# A helical minibinder on an acidic carrier domain

The surface this binder covers is a short helix and its flanking loops, where exposed leucines sit among aspartates and glutamates. It belongs to a carrier domain-containing protein, and the 76-residue minibinder meets it with two helices.

Target sequence: MALTPHAAGRHRVRERRSATMSTAEEISTLLVANFGTDPLAIAPEVSLRHLRLDSLALEELRLIIEDRMGVDLDDVQLSSRDTVGRLVDLVHRKAAA

Starting binder: QLEKKLRRFLRRINKLIEEDVEKMEYFKRIPKKAKSPSSKKKFKKEFEKYVKRFYGIIRRILEKFERSIEELIKEQ

Structure prediction before any mutation:
Amino acid sequence: MALTPHAAGRHRVRERRSATMSTAEEISTLLVANFGTDPLAIAPEVSLRHLRLDSLALEELRLIIEDRMGVDLDDVQLSSRDTVGRLVDLVHRKAAA
Amino acid sequence: QLEKKLRRFLRRINKLIEEDVEKMEYFKRIPKKAKSPSSKKKFKKEFEKYVKRFYGIIRRILEKFERSIEELIKEQ
């Protein structure tokens, strides 16, 4: 049996001060966990190319973000020249339902 | 529509195949040049990591396609 949808339950963290992670924090966590990216190298102005993500890694990153954050990025053009800040903005807009 | 979902799936698979062709050519050439046992072992590990990564991406693409089709069927 596949995973249960995480609709309402995931966003019920209204009370805790250490509550939800921002889009930027989630993407940084994914970069570190799945690509071994140095967390100190992650900054809004840094390009994905500087983080050493090749074209295959960019497709993998797209799929991981879609799976973990429940967004659809098919119409988003990802390039190694894109910055982390731009990626975060694109994902944030897709996550805002 | 089903056509849009199928086109997305095929596009993602085709892009991955294109990346695989280039990478496989790289891996075909290196074994002939590796002279030491440690070089051969390091190359084998690199190849194994690539294969795992490639299949992992394919699996994600297939799973997403399957889910999208299931959702489409339910909404009819």

Every structure and outcome here comes from computer prediction, with nothing measured at the bench. Each round mutates the best design so far, the incumbent, and is judged against it.

## Charged contacts along both helices

Round 1 combines R12F, R53T and I57V, and the variant is predicted to perform worse than the incumbent. Originally, R12 on helix 1 forms salt bridges with target E66 and D74. On helix 2, R53 pairs with target D54 and E60, and I57 rests against target L56 and E60. The variant cannot be placed reliably, but losing two positive charges on an acidic surface is a plausible cause.

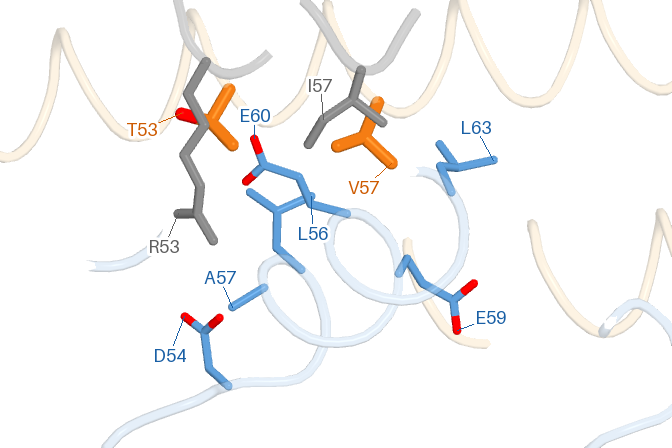
I57V and R53T near target D54, L56 and E60, with old side chains gray, new ones orange and target residues blue. In every panel, a dashed line is a polar contact in that particular model; a bond that most other predictions lack is treated as absent in the text.

In round 2, E19D has a neutral influence on predicted binding. E19, on helix 1, only grazes target S55 and L56. The shorter aspartate packs against target S55 but lies near the like charge of target E59, so gain and cost may cancel. E19 stays.

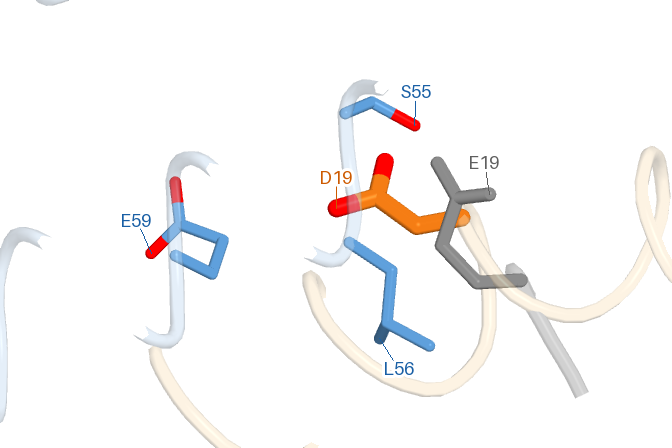
E19D beside target S55, L56 and E59.

Round 3 brings R12L, K15R, E19L and R53I, and the incumbent is the better predicted binder. K15R retains the charge that paired with target E59, but the salt bridges of R12 and R53 cannot survive hydrophobic replacements. With no dependable model of the complex, that explanation remains an inference.

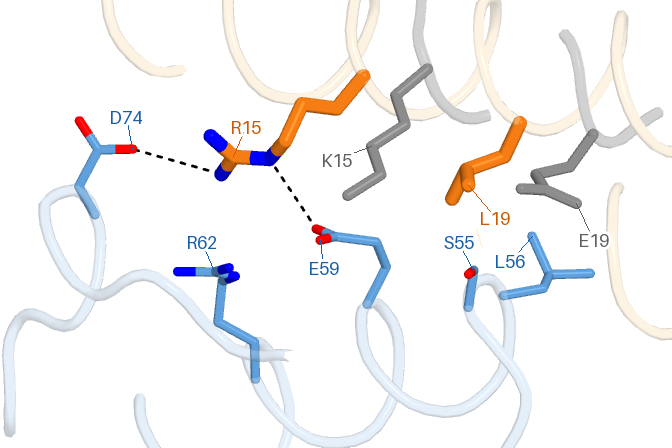
K15R and E19L near target S55, L56 and E59.

Round 4's variant, R8E with R12G and E19R, is predicted to lower affinity. R8, on helix 1, pairs with target D72 and D74, where a glutamate should be repelled. Glycine removes the R12 side chain and may loosen the helix. No trustworthy pose emerges to show what R19 does.

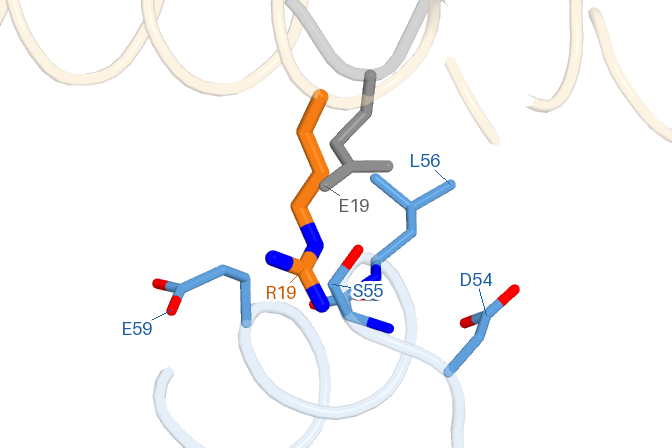
E19R near target D54, S55 and E59, with the variant overlaid on the earlier design's pose.

## Helix 2 and its partners on helix 1

Round 5 makes K64N, which is predicted to perform on par with the incumbent. K64 lies against target L63 and forms a salt bridge with target E66, while asparagine merely brushes target L63 and D67. That bridge appears dispensable here, though the incumbent keeps its lysine.

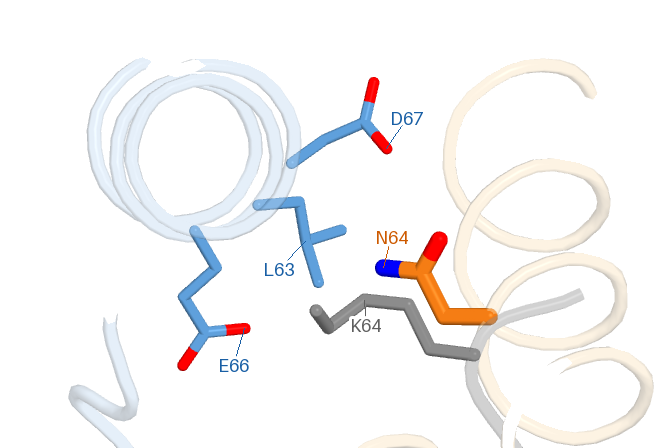
K64N beside target L63, E66 and D67.

In round 6, E19N, R53F and R60Y together strongly disfavor predicted binding. R60 packs against target L63 and pairs with target D67. Exchanging both arginines for aromatic rings removes charge and changes shape, either of which could hurt. The variant's placement is too uncertain to distinguish them.

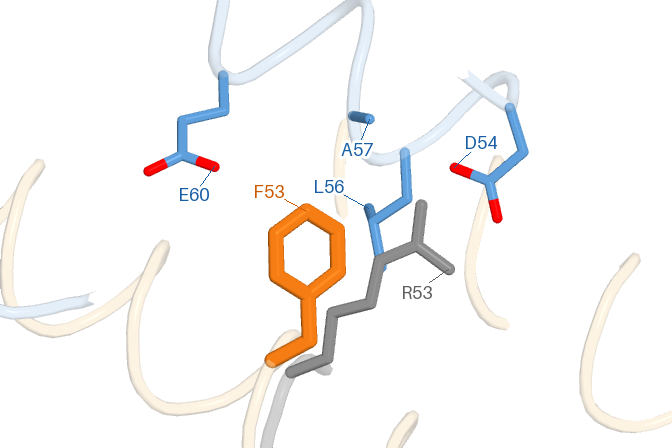
R53F near target D54, L56 and E60.

Round 7 introduces R8N, L16F and R53I, and the prediction prefers the incumbent. Two arginines that pair with target acids disappear, and phenylalanine may crowd the spot where L16 meets target L56. Again there is no reliable pose, so the mutations cannot be weighed separately.

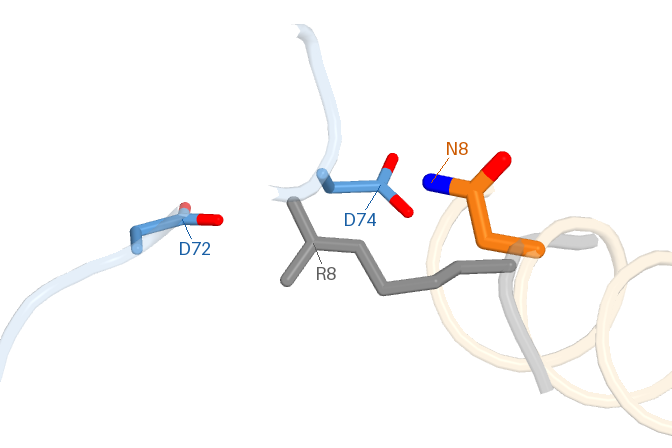
R8N near target D72 and D74, with the variant superimposed on the earlier design's pose.

Round 8's R60Q is predicted to preserve affinity. Glutamine gives up the arginine's contacts with target L63 and D67 and only skims target E60. Elsewhere, R8 loses its bridge to target D74, and L16 its packing on target L56. The contacts do not explain the tie, but position 60 seems not to need a charge. The starting design remains the incumbent.

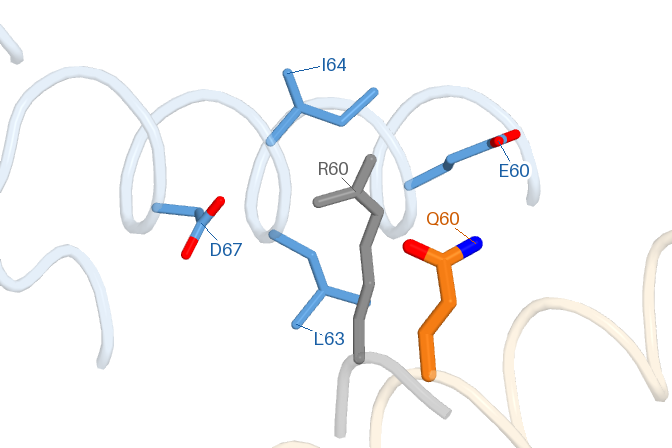
R60Q near target E60, L63 and D67.

## Around the target's aspartate loop

Round 9 combines R8I, I57T and S68K, and the variant is predicted to perform far better than the incumbent. I8 trades the arginine's bridges for packing on target D75. K68, replacing a helix 2 serine with no steady contact, takes over the pairing with target D72 and D74. T57 keeps the contacts with target L56 and E60 and adds target E59.

Meanwhile, K5 gains a bridge to target D74, R12 switches from target E66 to E59, and R53 lets go of target D54. The loop's acids thus retain positive partners, perhaps better placed ones. No mutation can be credited alone, and all three carry forward.

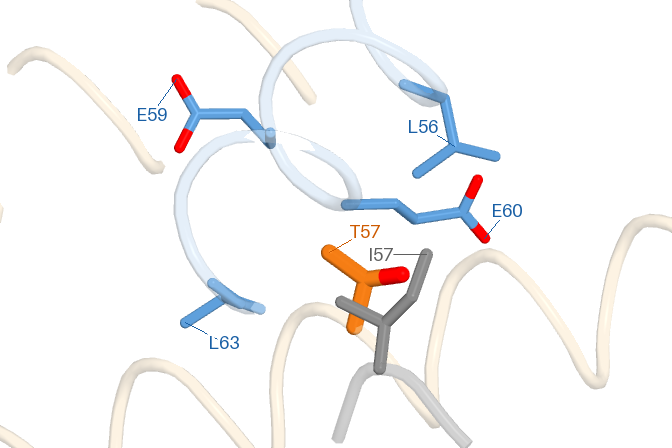
I57T among target L56, E59, E60 and L63.

In round 10, F9Y favors predicted binding. F9, on helix 1, has no lasting target contact, whereas tyrosine packs against target D74 and hydrogen-bonds to it. K64 also gains packing on target E66. The added hydroxyl is the likely reason, since it gives the ring a way to engage a carboxylate. Y9 joins the incumbent.

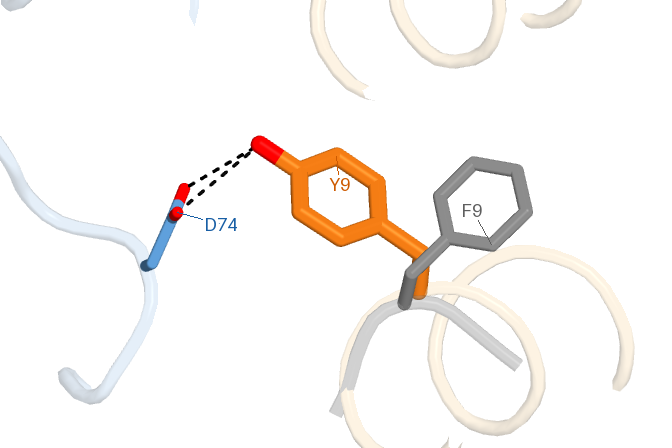
F9Y beside target D74.

Round 11 makes K5G, E19K, R60K and K64R, and the incumbent is expected to bind better. G5 forfeits the bridge to target D74, and K19 touches target S55 without the hydrogen bond E19 now makes there. K60 and R64 keep their predecessors' contacts, which points tentatively to the helix 1 mutations as the cost.

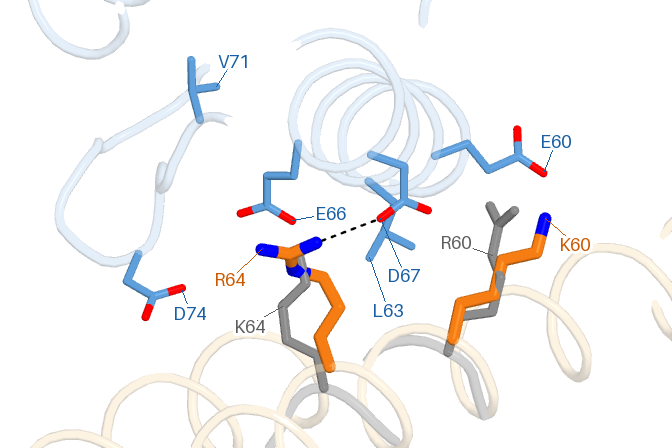
K64R and R60K near target L63, E66 and D67.

Round 12's K33N is predicted to leave affinity about the same. Neither side chain at this helix 1 position holds a target contact, which fits the tie. K33 is retained.

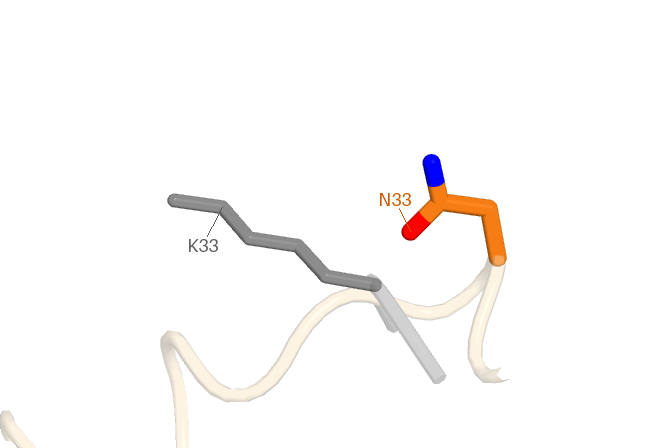
K33N, with the old binder overlaid on the new pose and no target residue close enough to draw.

## Along the target's helix

Round 13 brings L10G, P31I, R60T and I61L, and the variant is predicted to outperform the incumbent. Positions 10 and 31 make no steady target contact before or after. T60 maintains the packing on target L63, while L61 rests on target E59 where I61 met target L63.

On helix 1, K15 gains packing on target S55, and E19 on target D54 despite their like charges. T57 loses its contact with target E60, and K64 its packing on target E66. The binder may be seated slightly differently, or its fold may have changed subtly. All four mutations are kept, their individual shares unknown.

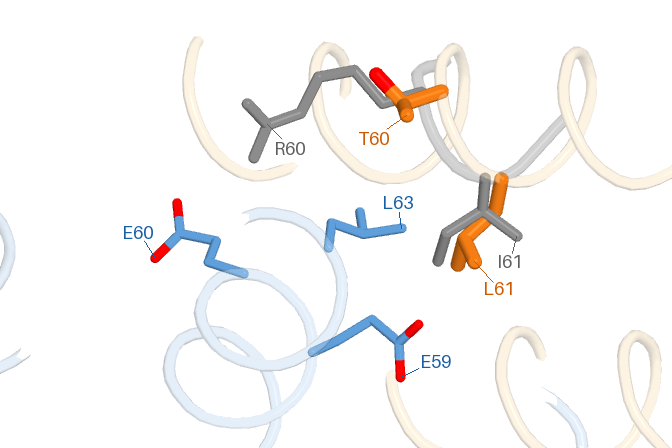
R60T and I61L near target E59, E60 and L63.

In round 14, L61D strongly disfavors predicted binding. Leucine packs against target E59, and the aspartate variant has no credible pose. An acid here would probably face another acid while giving up nonpolar packing. Touching a charged residue does not make a position suitable for any charge.

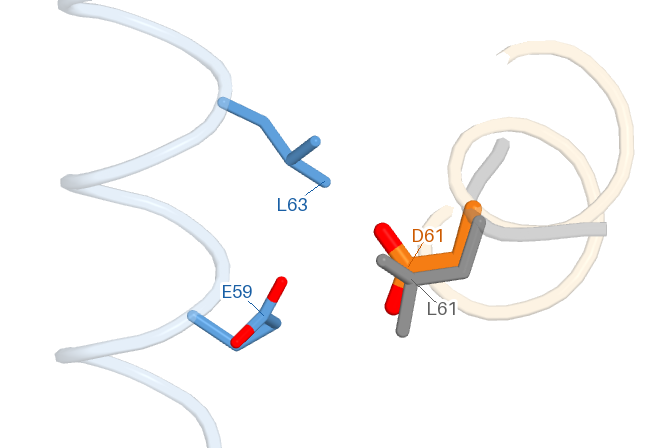
L61D near target E59 and L63, with the variant overlaid on the earlier design's pose.

Round 15 combines K5H, E19H, Y50E and R53H, and the incumbent is by far the better predicted binder. H5 scarcely reaches target D74. H19 keeps packing but lacks E19's hydrogen bonds to target S55 and the backbone of target S55 and L56. E50 trades packing on target L56 for a like charge near target D54, and H53 offers target E60 a hydrogen bond instead of a salt bridge. Histidine, usually uncharged, seems a poor substitute at these sites, though Y50E could account for much of the loss.

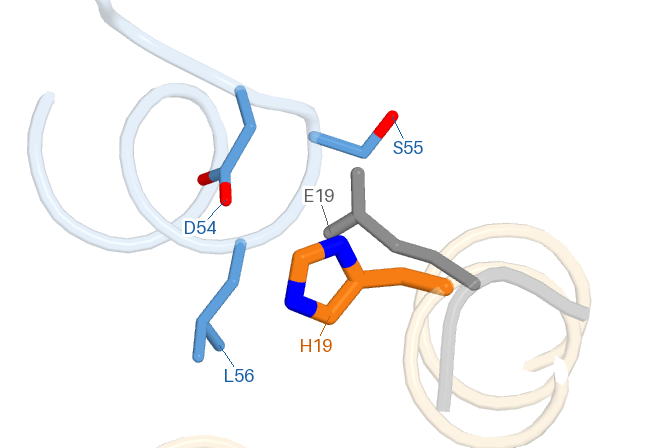
E19H beside target D54, S55 and L56.

Round 16's variant, with E19I, R53H, F54Y and K64Q, is predicted to lower affinity. I19 touches target S55 and L56, but its side chain cannot hydrogen-bond. H53 loses the bridge to target E60, and Q64 replaces the bridge to target E66 with a hydrogen bond. Y54 packs on target L56, which F54 only grazed, while Y9 comes away from target D74. The extra packing apparently cannot repay the lost polar contacts.

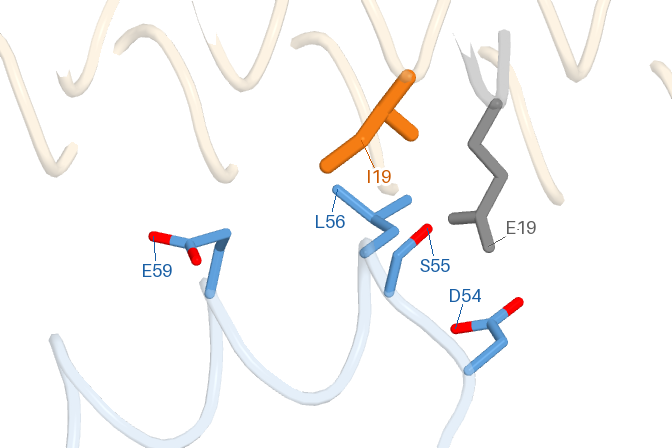
I19 from the E19I mutation near target D54, S55, L56 and E59.

Round 17 makes L16Y, E19Y, R53H and F54A, and the variant is predicted to perform far worse than the incumbent. L16 fits against target S55, L56 and E59, with E19 hydrogen-bonding alongside. Two tyrosines may overfill this spot, while H53 sheds charge and A54 sheds bulk. No reliable pose is available to check this.

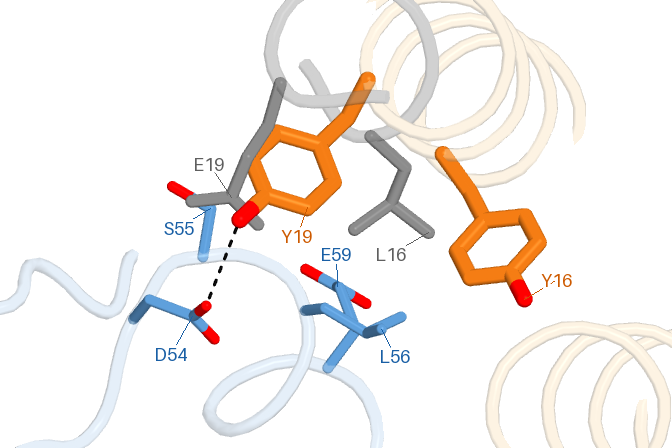
E19Y and L16Y near target S55, L56 and E59.

## The binder's N-terminal end

In round 18, K4R has no clear influence on predicted binding. The charge is conserved and neither residue contacts the target steadily, so K4 stays.

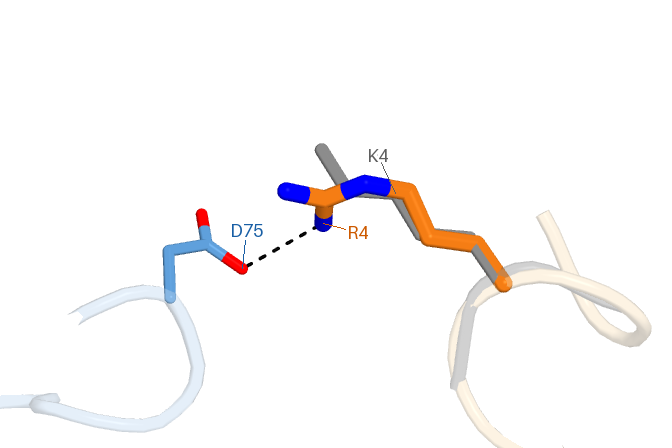
K4R with target D75.

Round 19 introduces K5L, I8L, I13V and K23A, and the prediction strongly prefers the incumbent. L5 loses the bridge to target D74, and A23 loses one to target D54. L8 packs on target D74, which I8 only brushed, and position 13 remains out of contact. R53 regains a bridge to target D54, but K15 and L16 slip off target S55. Removing the two lysines is a plausible cause, though neither is tested alone.

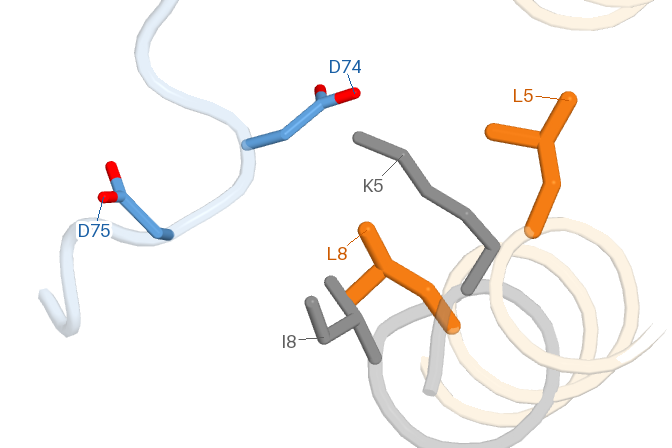
I8L and K5L near target D74 and D75.

## The whole interface

The best design is the one from round 13, carrying R8I, F9Y, L10G, P31I, I57T, R60T, I61L and S68K. It is predicted to bind far better than the start, with a confidently modelled interface.

Final binder: QLEKKLRIYGRRINKLIEEDVEKMEYFKRIIKKAKSPSSKKKFKKEFEKYVKRFYGTIRTLLEKFERKIEELIKEQ

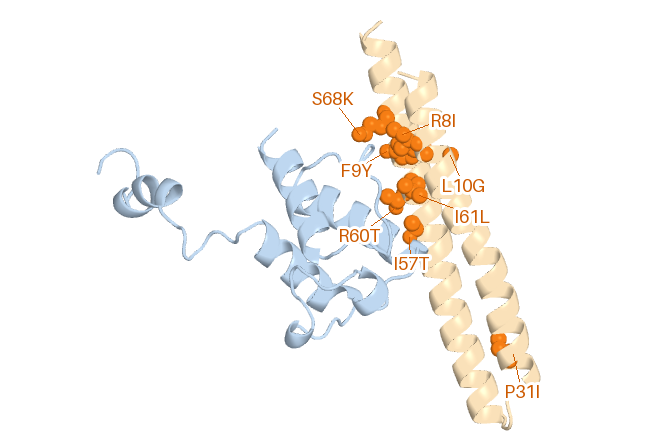
The final complex, with the target pale blue, the binder pale orange and side chains that differ from the start as orange spheres.

The predictions favor positive side chains aimed at the target's acids: K5, R12 and K68 at target D74, with K68 also reaching target D72, R12 at target E59, K23 at target D54, and R53 at target E60. Every variant replacing R12 or R53 fares worse, though always with other mutations present. K64 pairs with target E66, but its charge and that of R60 appear optional in the starting design.

They also favor a tyrosine at binder position 9, hydrogen-bonding to target D74, and a hydrogen-bond acceptor such as E19 at target S55 and its neighboring backbone. Between the charges, L16, Y50 and T57 cover target L56, T60 meets target L63, and a nonpolar L61 lies against target E59.

The clearest thing to avoid is an acid at binder position 61. On weaker evidence from combined mutations, the predictions also discourage acids at 8 and 50, aromatic rings at 16, and removing a positive partner of the target's aspartate loop without supplying another.